# Mutational analysis of a minibinder against a bacterial DUF3303 protein

The starting design is a 68-residue minibinder whose three helices and short strand lie against a bacterial DUF3303 family protein. No experimental measurements enter this work: all structures and effects on binding are computational predictions.

Target sequence: MLFMTIYTYEPKDREAVIKRRAEKGTMAPPGMKIVGEWSALTGGRVFRLVEVDDPRVMLGASAAWADLGKIESVLVMETEEVMKLFASR

Starting binder sequence: QLLKDMSPAQIFVAVSKVIEKGYKEGKSDIEIASDLLDWIEENIYSPDAGTFTFTPERIKEIKELLNQ

Folding the sequences together gives this model.
Amino acid sequence: MLFMTIYTYEPKDREAVIKRRAEKGTMAPPGMKIVGEWSALTGGRVFRLVEVDDPRVMLGASAAWADLGKIESVLVMETEEVMKLFASR
Amino acid sequence: QLLKDMSPAQIFVAVSKVIEKGYKEGKSDIEIASDLLDWIEENIYSPDAGTFTFTPERIKEIKELLNQ
């Protein structure tokens, strides 16, 4: 299942966020696949699309970042798959 | 347990268990999504029900639930 993770940090914390990313890498735990990751160019947000079989693996990844910003994760599915799902219901 | 009676931490744990069990049973992503929607339809859909916030406090709450 796919989760869109949205990480939001204050401008004052950007340098620390960039430094931790440079030093620690993705910090993706076993069982998490990063499908894509995008940083907002003009704002303090990072978008990470992850694939997991057990969403509880995201707790460790979240704990690694929760001190510098807010972490929100949304269960998502490709729109064409959602269209198939609701057509069959 | 009904969604309206569950804490956000309890909802995350419940959703996680449905997903993991579905894969262990050989279900597809669409089949797992259908199971989640059936569960939600029994418990009143909310626009915010699918957003999980991971504060240090919420992470602690989830970990405590997992140790019970």

The binder's first and third helices meet the target helix that begins around Pro55. Its second helix runs past target Met1 toward Arg89, while its strand pairs with target Ile71 and Ser73. Each round mutates the template, the best design so far, and is judged against it.

## Round 1: glycine in place of Leu66

Leu66, in the binder's third helix, rests against target Arg56. Predicted affinity is essentially unchanged, and the template stays. Glycine makes no steady contact, suggesting that this packing contributes little.

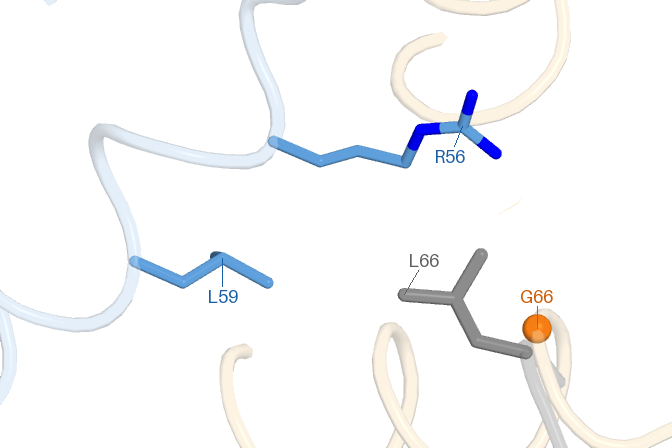
Glycine in place of binder Leu66 near target Arg56 and Leu59, with the old side chain gray, the new one orange and target residues blue. These views use one predicted model apiece and draw its polar contacts as dashes; the text follows the consensus of the predictions, so the two can differ.

## Round 2: alanine in place of Glu20

Glu20, in the binder's first helix, forms a salt bridge with target Arg56 but also presses against the negatively charged Asp54. The mutation is predicted to stabilize the complex and enters the template. Alanine still touches target Asp54, so relief from charge repulsion probably outweighs the lost salt bridge.

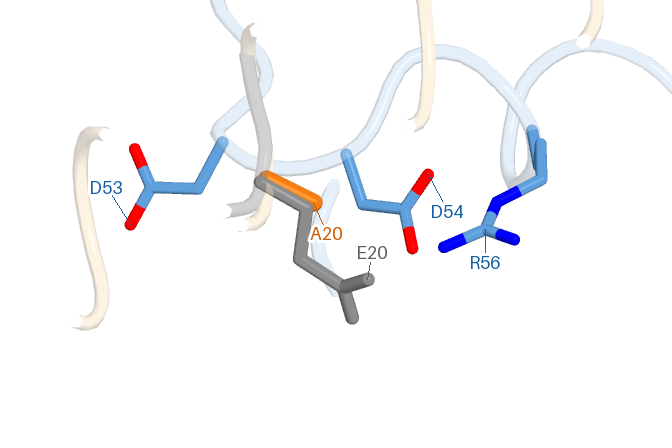
Alanine in place of binder Glu20, with target Asp53, Asp54 and Arg56.

## Round 3: methionine in place of Phe12

Phe12, also in the first helix, nestles among target Pro55, Arg56, Met58 and Leu59. Predicted affinity falls sharply. Methionine only grazes target Pro55 and Arg56; although hydrophobic, its flexible chain apparently cannot fill the space as a broad ring does.

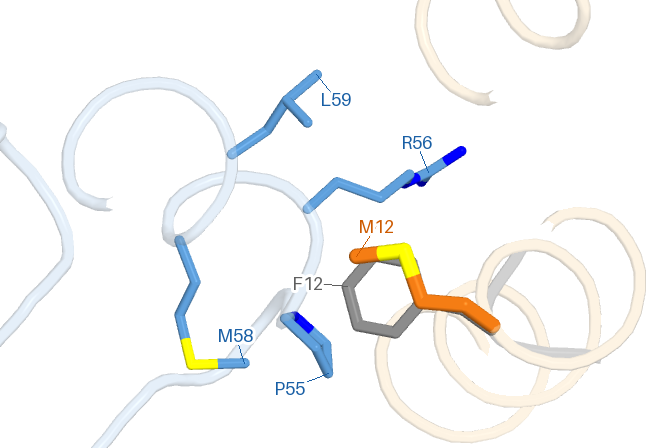
Methionine in place of binder Phe12, with target Pro55, Arg56, Met58 and Leu59.

## Round 4: threonine in place of Phe52

On the binder's strand, Phe52 lies against target Phe3 and shares a backbone hydrogen bond with Ser73. The change is predicted to destabilize the complex severely. No reliable bound arrangement emerges. Threonine generally suits strands, so the likely cause is loss of the large nonpolar ring.

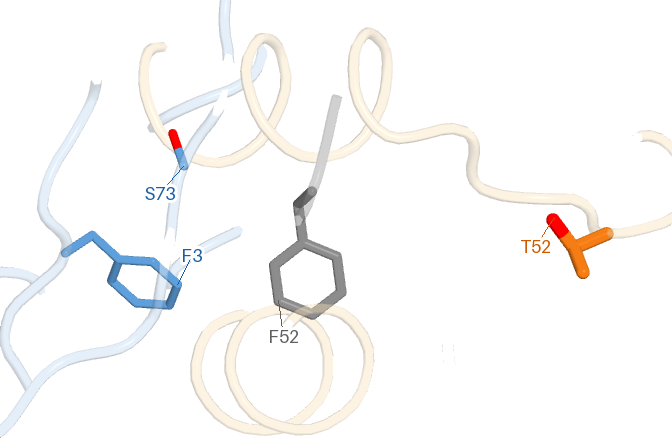
Threonine in place of binder Phe52, overlaid on the template's pose, with target Phe3 and Ser73.

## Round 5: arginine in place of Ile32, glutamate in place of Leu37, histidine in place of Phe54

Binder Ile32 touches target Met1, and Leu37 meets target Leu85, Phe86 and Arg89. Binder Phe54 contacts target Leu59, Ser62 and Ile71, pairing with the Ile71 backbone. Together, the mutations are predicted to diminish binding greatly, and the binder's placement becomes uncertain. Each puts a charged or polar group into hydrophobic packing, but their effects cannot be separated.

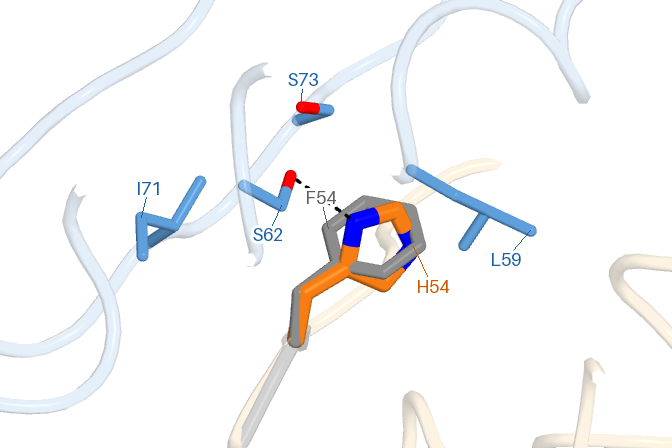
Histidine in place of binder Phe54, with target Leu59, Ser62, Ile71 and Ser73.

## Round 6: valine in place of Ile40, aspartate in place of Tyr45, isoleucine in place of Thr53

Binder Ile40 and Tyr45 have no persistent target contact, while Thr53, on the strand, brushes target Lys70, Ile71 and Glu72. Predicted affinity rises, and all three mutations join the template. Ile53 now leans on target Lys70, and binder Phe54 gains contact with target Ser73. Closer strand packing may help, although Val40 and Asp45, still away from the target, could act through the binder's fold.

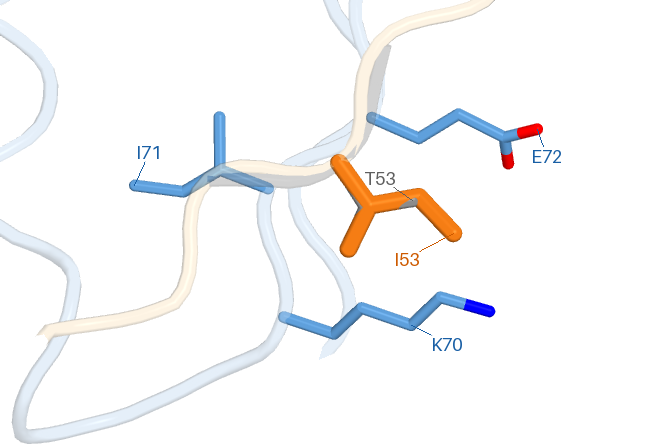
Isoleucine in place of binder Thr53, with target Lys70, Ile71 and Glu72.

## Round 7: tyrosine in place of Phe12, proline in place of Phe52, leucine in place of Ile62

Binder Phe12 sits against target Pro55, Arg56, Met58 and Leu59, Phe52 engages target Phe3 and Ser73, and Ile62 touches target Leu59. Predicted affinity falls steeply, leaving no dependable model of the complex. Proline is a plausible cause, since it removes both the ring and a backbone NH useful for strand pairing, but it is not tested alone.

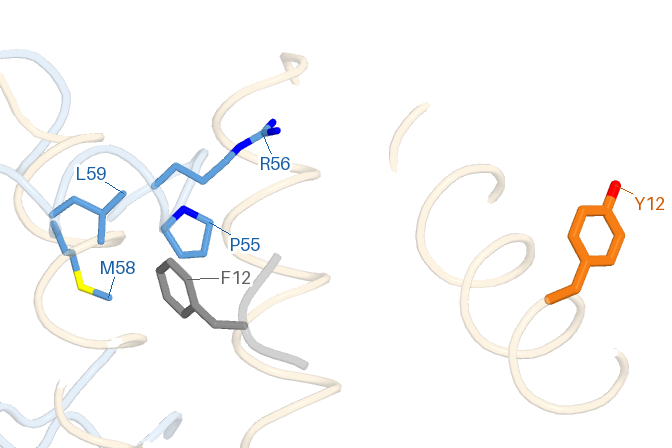
Tyrosine in place of binder Phe12, overlaid on the template's pose, with target Pro55, Arg56, Met58 and Leu59.

## Round 8: alanine in place of Asp38, arginine in place of Glu41, methionine in place of Phe52

Asp38 and Glu41, in the binder's second helix, form salt bridges with target Arg89, while Phe52 covers target Phe3. The combination is predicted to destabilize the complex substantially. The salt bridges vanish, and binder Ser34 and Leu37 also release Arg89. Met52 keeps the backbone bond to target Ser73 but loses Phe3. Either region could account for the decline.

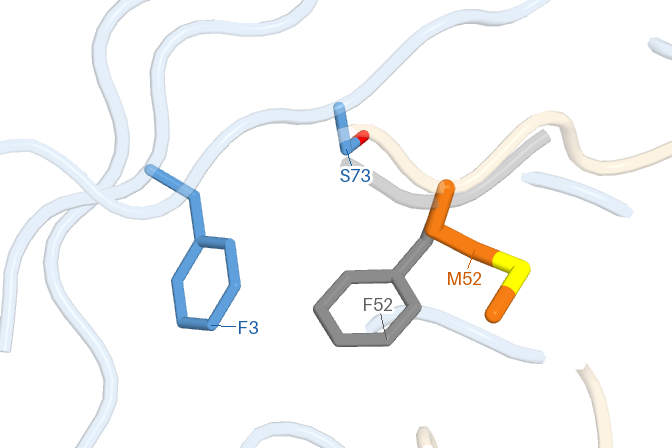
Methionine in place of binder Phe52, with target Phe3 and Ser73.

## Round 9: tryptophan in place of Tyr23, valine in place of Ile32, arginine in place of Ile53

Binder Tyr23 hydrogen-bonds to the backbone of target Met1 and lies against Met1 and Asp53. Binder Ile32 also touches that methionine, and Ile53 meets target Lys70. A large fall in predicted affinity follows, with no trustworthy pose. Loss of the tyrosine hydroxyl, looser packing and a positive charge beside the lysine are all possible causes.

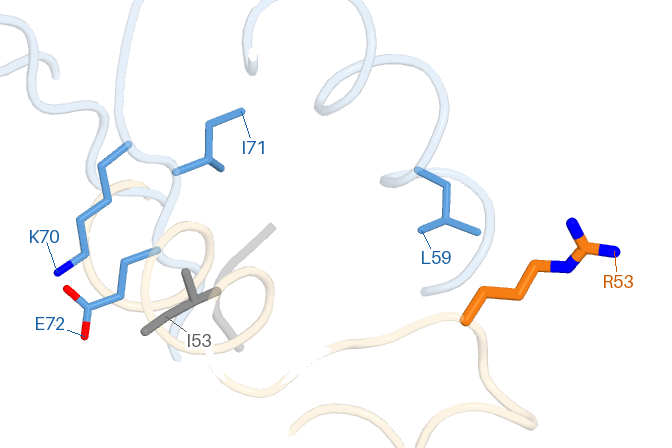
Arginine in place of binder Ile53, overlaid on the template's pose, with target Leu59, Lys70, Ile71 and Glu72.

## Round 10: glutamate in place of Ala20, leucine in place of Tyr23, threonine in place of Ile53

Binder Ala20 touches target Asp54, Tyr23 holds target Met1 and Asp53, and Ile53 rests on target Lys70. These mutations are predicted to diminish binding markedly. Glu20 regains its salt bridge to target Arg56 along with the repulsion from Asp54, a trade that round 2 disfavors. Leu23 loses target Met1 and Thr53 only skims the target strand, probably adding to the cost.

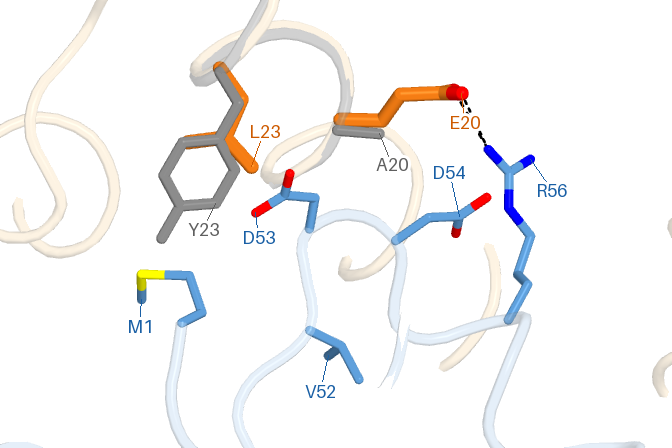
Glutamate in place of binder Ala20 and leucine in place of Tyr23, with target Met1, Val52, Asp53, Asp54 and Arg56.

## Round 11: isoleucine in place of Val18, leucine in place of Gly50, glutamate in place of Ile53

Binder Val18 has no steady target contact, Gly50 bonds to the backbone of target Leu75 from a loop, and Ile53 touches target Lys70. The set is predicted to boost binding and becomes the template. Leu50 keeps the backbone bond and adds packing on target Leu75, an appealing though unisolated explanation. Ile18 remains off the interface, and Glu53 makes only glancing contact, so firm packing at binder position 53 seems dispensable.

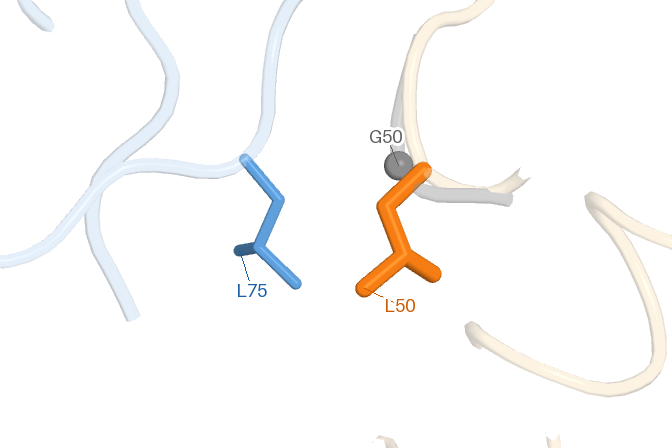
Leucine in place of binder Gly50, with target Leu75.

## Round 12: leucine in place of Tyr23, histidine in place of Phe52, leucine in place of Ile59

Binder Tyr23 grips target Met1, Phe52 covers target Phe3, and Ile59, in the third helix, meets target Ser62 and Ala63. Predicted affinity falls far below the template's. The new leucine at position 59 additionally reaches target Leu59, but Leu23 loses target Met1, and His52 loses target Phe3 despite retaining its backbone bond. The lost aromatic contacts probably dominate.

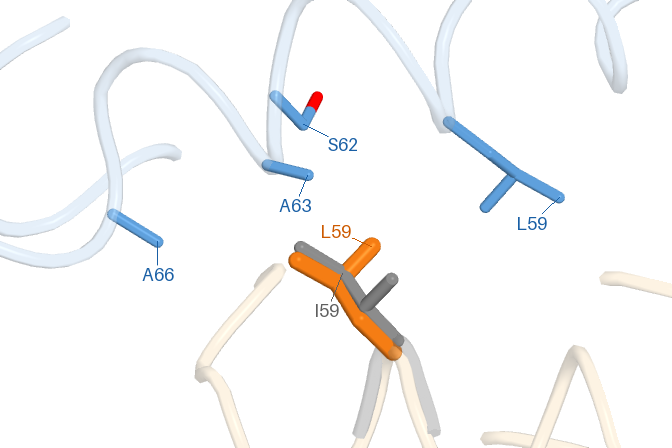
Leucine in place of binder Ile59, with target Leu59, Ser62, Ala63 and Ala66.

## Round 13: phenylalanine in place of Ser16

Ser16, in the binder's first helix, fits against target Pro55 and Arg56. The mutation is predicted to destabilize the complex. Phenylalanine retains only Arg56, while binder Phe12 loses that arginine and Ala20 loses target Asp54. The bulky ring seems to hold the helix away from the surface.

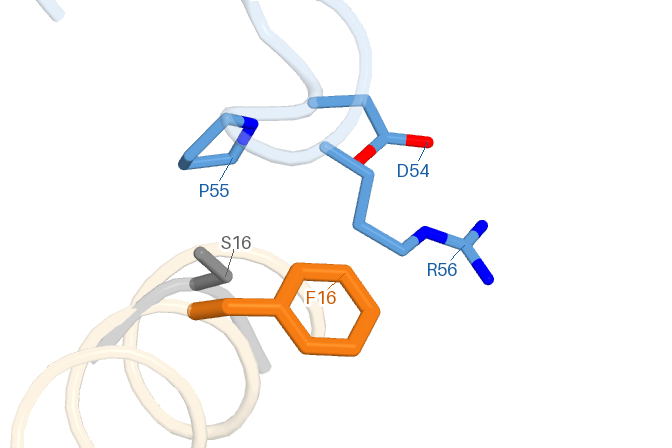
Phenylalanine in place of binder Ser16, with target Asp54, Pro55 and Arg56.

## Round 14: tyrosine in place of Asp29, tryptophan in place of Ala33, threonine in place of Phe54

Binder Asp29 touches target Met1 near the like-charged Glu51, and Ala33 grazes target Met1, Met77 and Leu85. Binder Phe54 spans target Leu59, Ser62, Ile71 and Ser73. Here predicted affinity falls heavily. Both new rings pack against target Met1 and Met77, but Thr54 keeps only Ser62 and the Ile71 backbone bond. Lost packing at the strand may outweigh the additions, or the rings themselves may fit poorly.

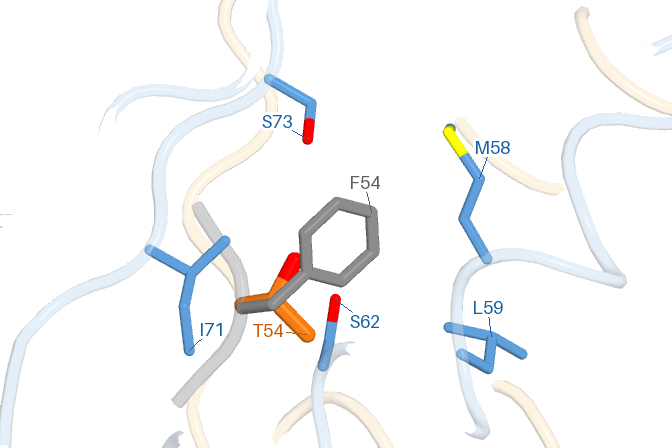
Threonine in place of binder Phe54, with target Met58, Leu59, Ser62, Ile71 and Ser73.

## Round 15: phenylalanine in place of Pro56

Pro56, early in the binder's third helix, touches target Ala66. Predicted affinity holds about level, so the template is retained. The ring also reaches target Ala63 and Asp67, and the contacts do not explain why this brings no benefit.

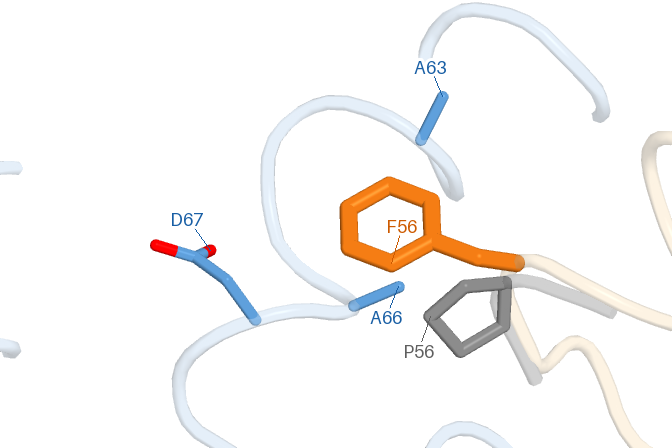
Phenylalanine in place of binder Pro56, with target Ala63, Ala66 and Asp67.

## Round 16: tryptophan in place of Asp29, tyrosine in place of Thr51, valine in place of Phe54

Binder Asp29 adjoins target Met1, Thr51 lies across target Glu72 and Val74, and Phe54 reaches from the target strand to Leu59 and Ser62. The mutations are predicted to diminish binding considerably. Trp29 adds target Met77 and Glu81, and Tyr51 hydrogen-bonds to target Glu72 but leaves Val74. Val54 loses target Leu59 and Ser73, again suggesting, without isolating the effect, that this position needs a large side chain.

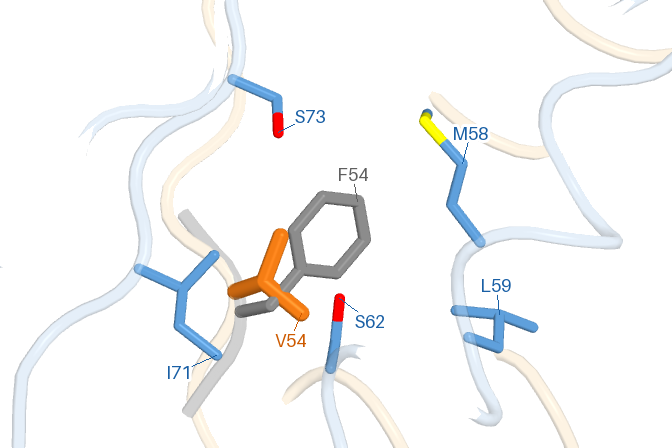
Valine in place of binder Phe54, with target Met58, Leu59, Ser62, Ile71 and Ser73.

## Round 17: tyrosine in place of Phe12, tryptophan in place of Ile32, aspartate in place of Leu37

Binder Phe12 occupies its site beside target Pro55, Ile32 touches target Met1, and Leu37 meets target Leu85, Phe86 and Arg89. The complex is predicted to be strongly destabilized. Tyr12 touches target Phe3 and hydrogen-bonds to the Pro55 backbone but gives up its former packing. Asp37 forms a salt bridge with target Arg89 while losing Leu85 and Phe86. Trp32 stays on target Met1, whose bond to binder Tyr23 disappears. The new polar contacts appear to be poor compensation.

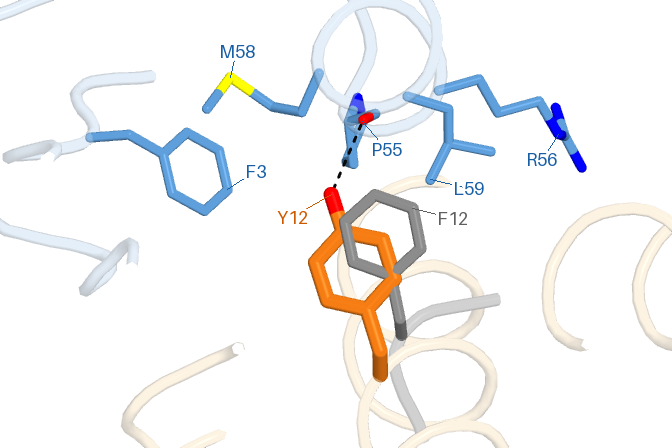
Tyrosine in place of binder Phe12, with target Phe3, Pro55, Arg56, Met58 and Leu59.

## The final design and what the target favors

The best design is the template from round 11, with a confidently modelled interface and far higher predicted affinity than the start. It carries Ile18, Ala20, Val40, Asp45, Leu50 and Glu53.

Final binder sequence: QLLKDMSPAQIFVAVSKIIAKGYKEGKSDIEIASDLLDWVEENIDSPDALTFEFTPERIKEIKELLNQ

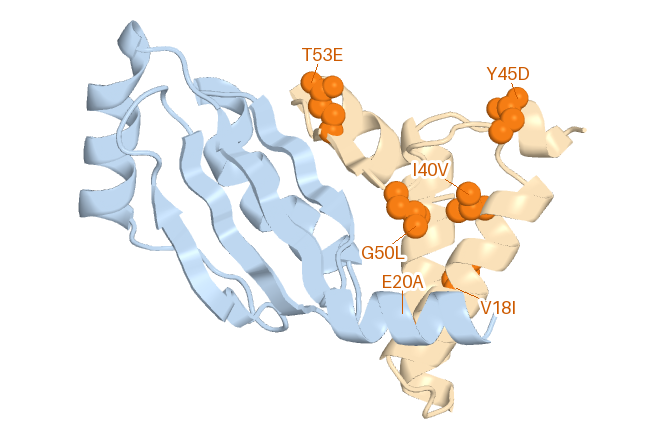
The final complex, with the target pale blue, the binder pale orange and side chains that differ from the start as orange spheres.

The predictions most clearly favor phenylalanine at binder position 12, against the target's Pro55 to Leu59 stretch, and at position 52, against target Phe3. Combined mutations also support keeping binder Phe54 beside target Leu59 and Ile71, Tyr23 and Ile32 at target Met1, Leu37 against target Leu85 and Phe86, and the acidic Asp38 and Glu41 around target Arg89. Leucine at binder position 50 may usefully extend the paired strand's packing onto target Leu75.

Small side chains are favored at binder positions 16 and 20, whereas positions 56 and 66 tolerate the changes tried. The predictions argue against bulk at position 16, a negative charge beside target Asp54, and trading the main hydrophobic contacts for polar ones, even when a hydrogen bond or salt bridge is gained.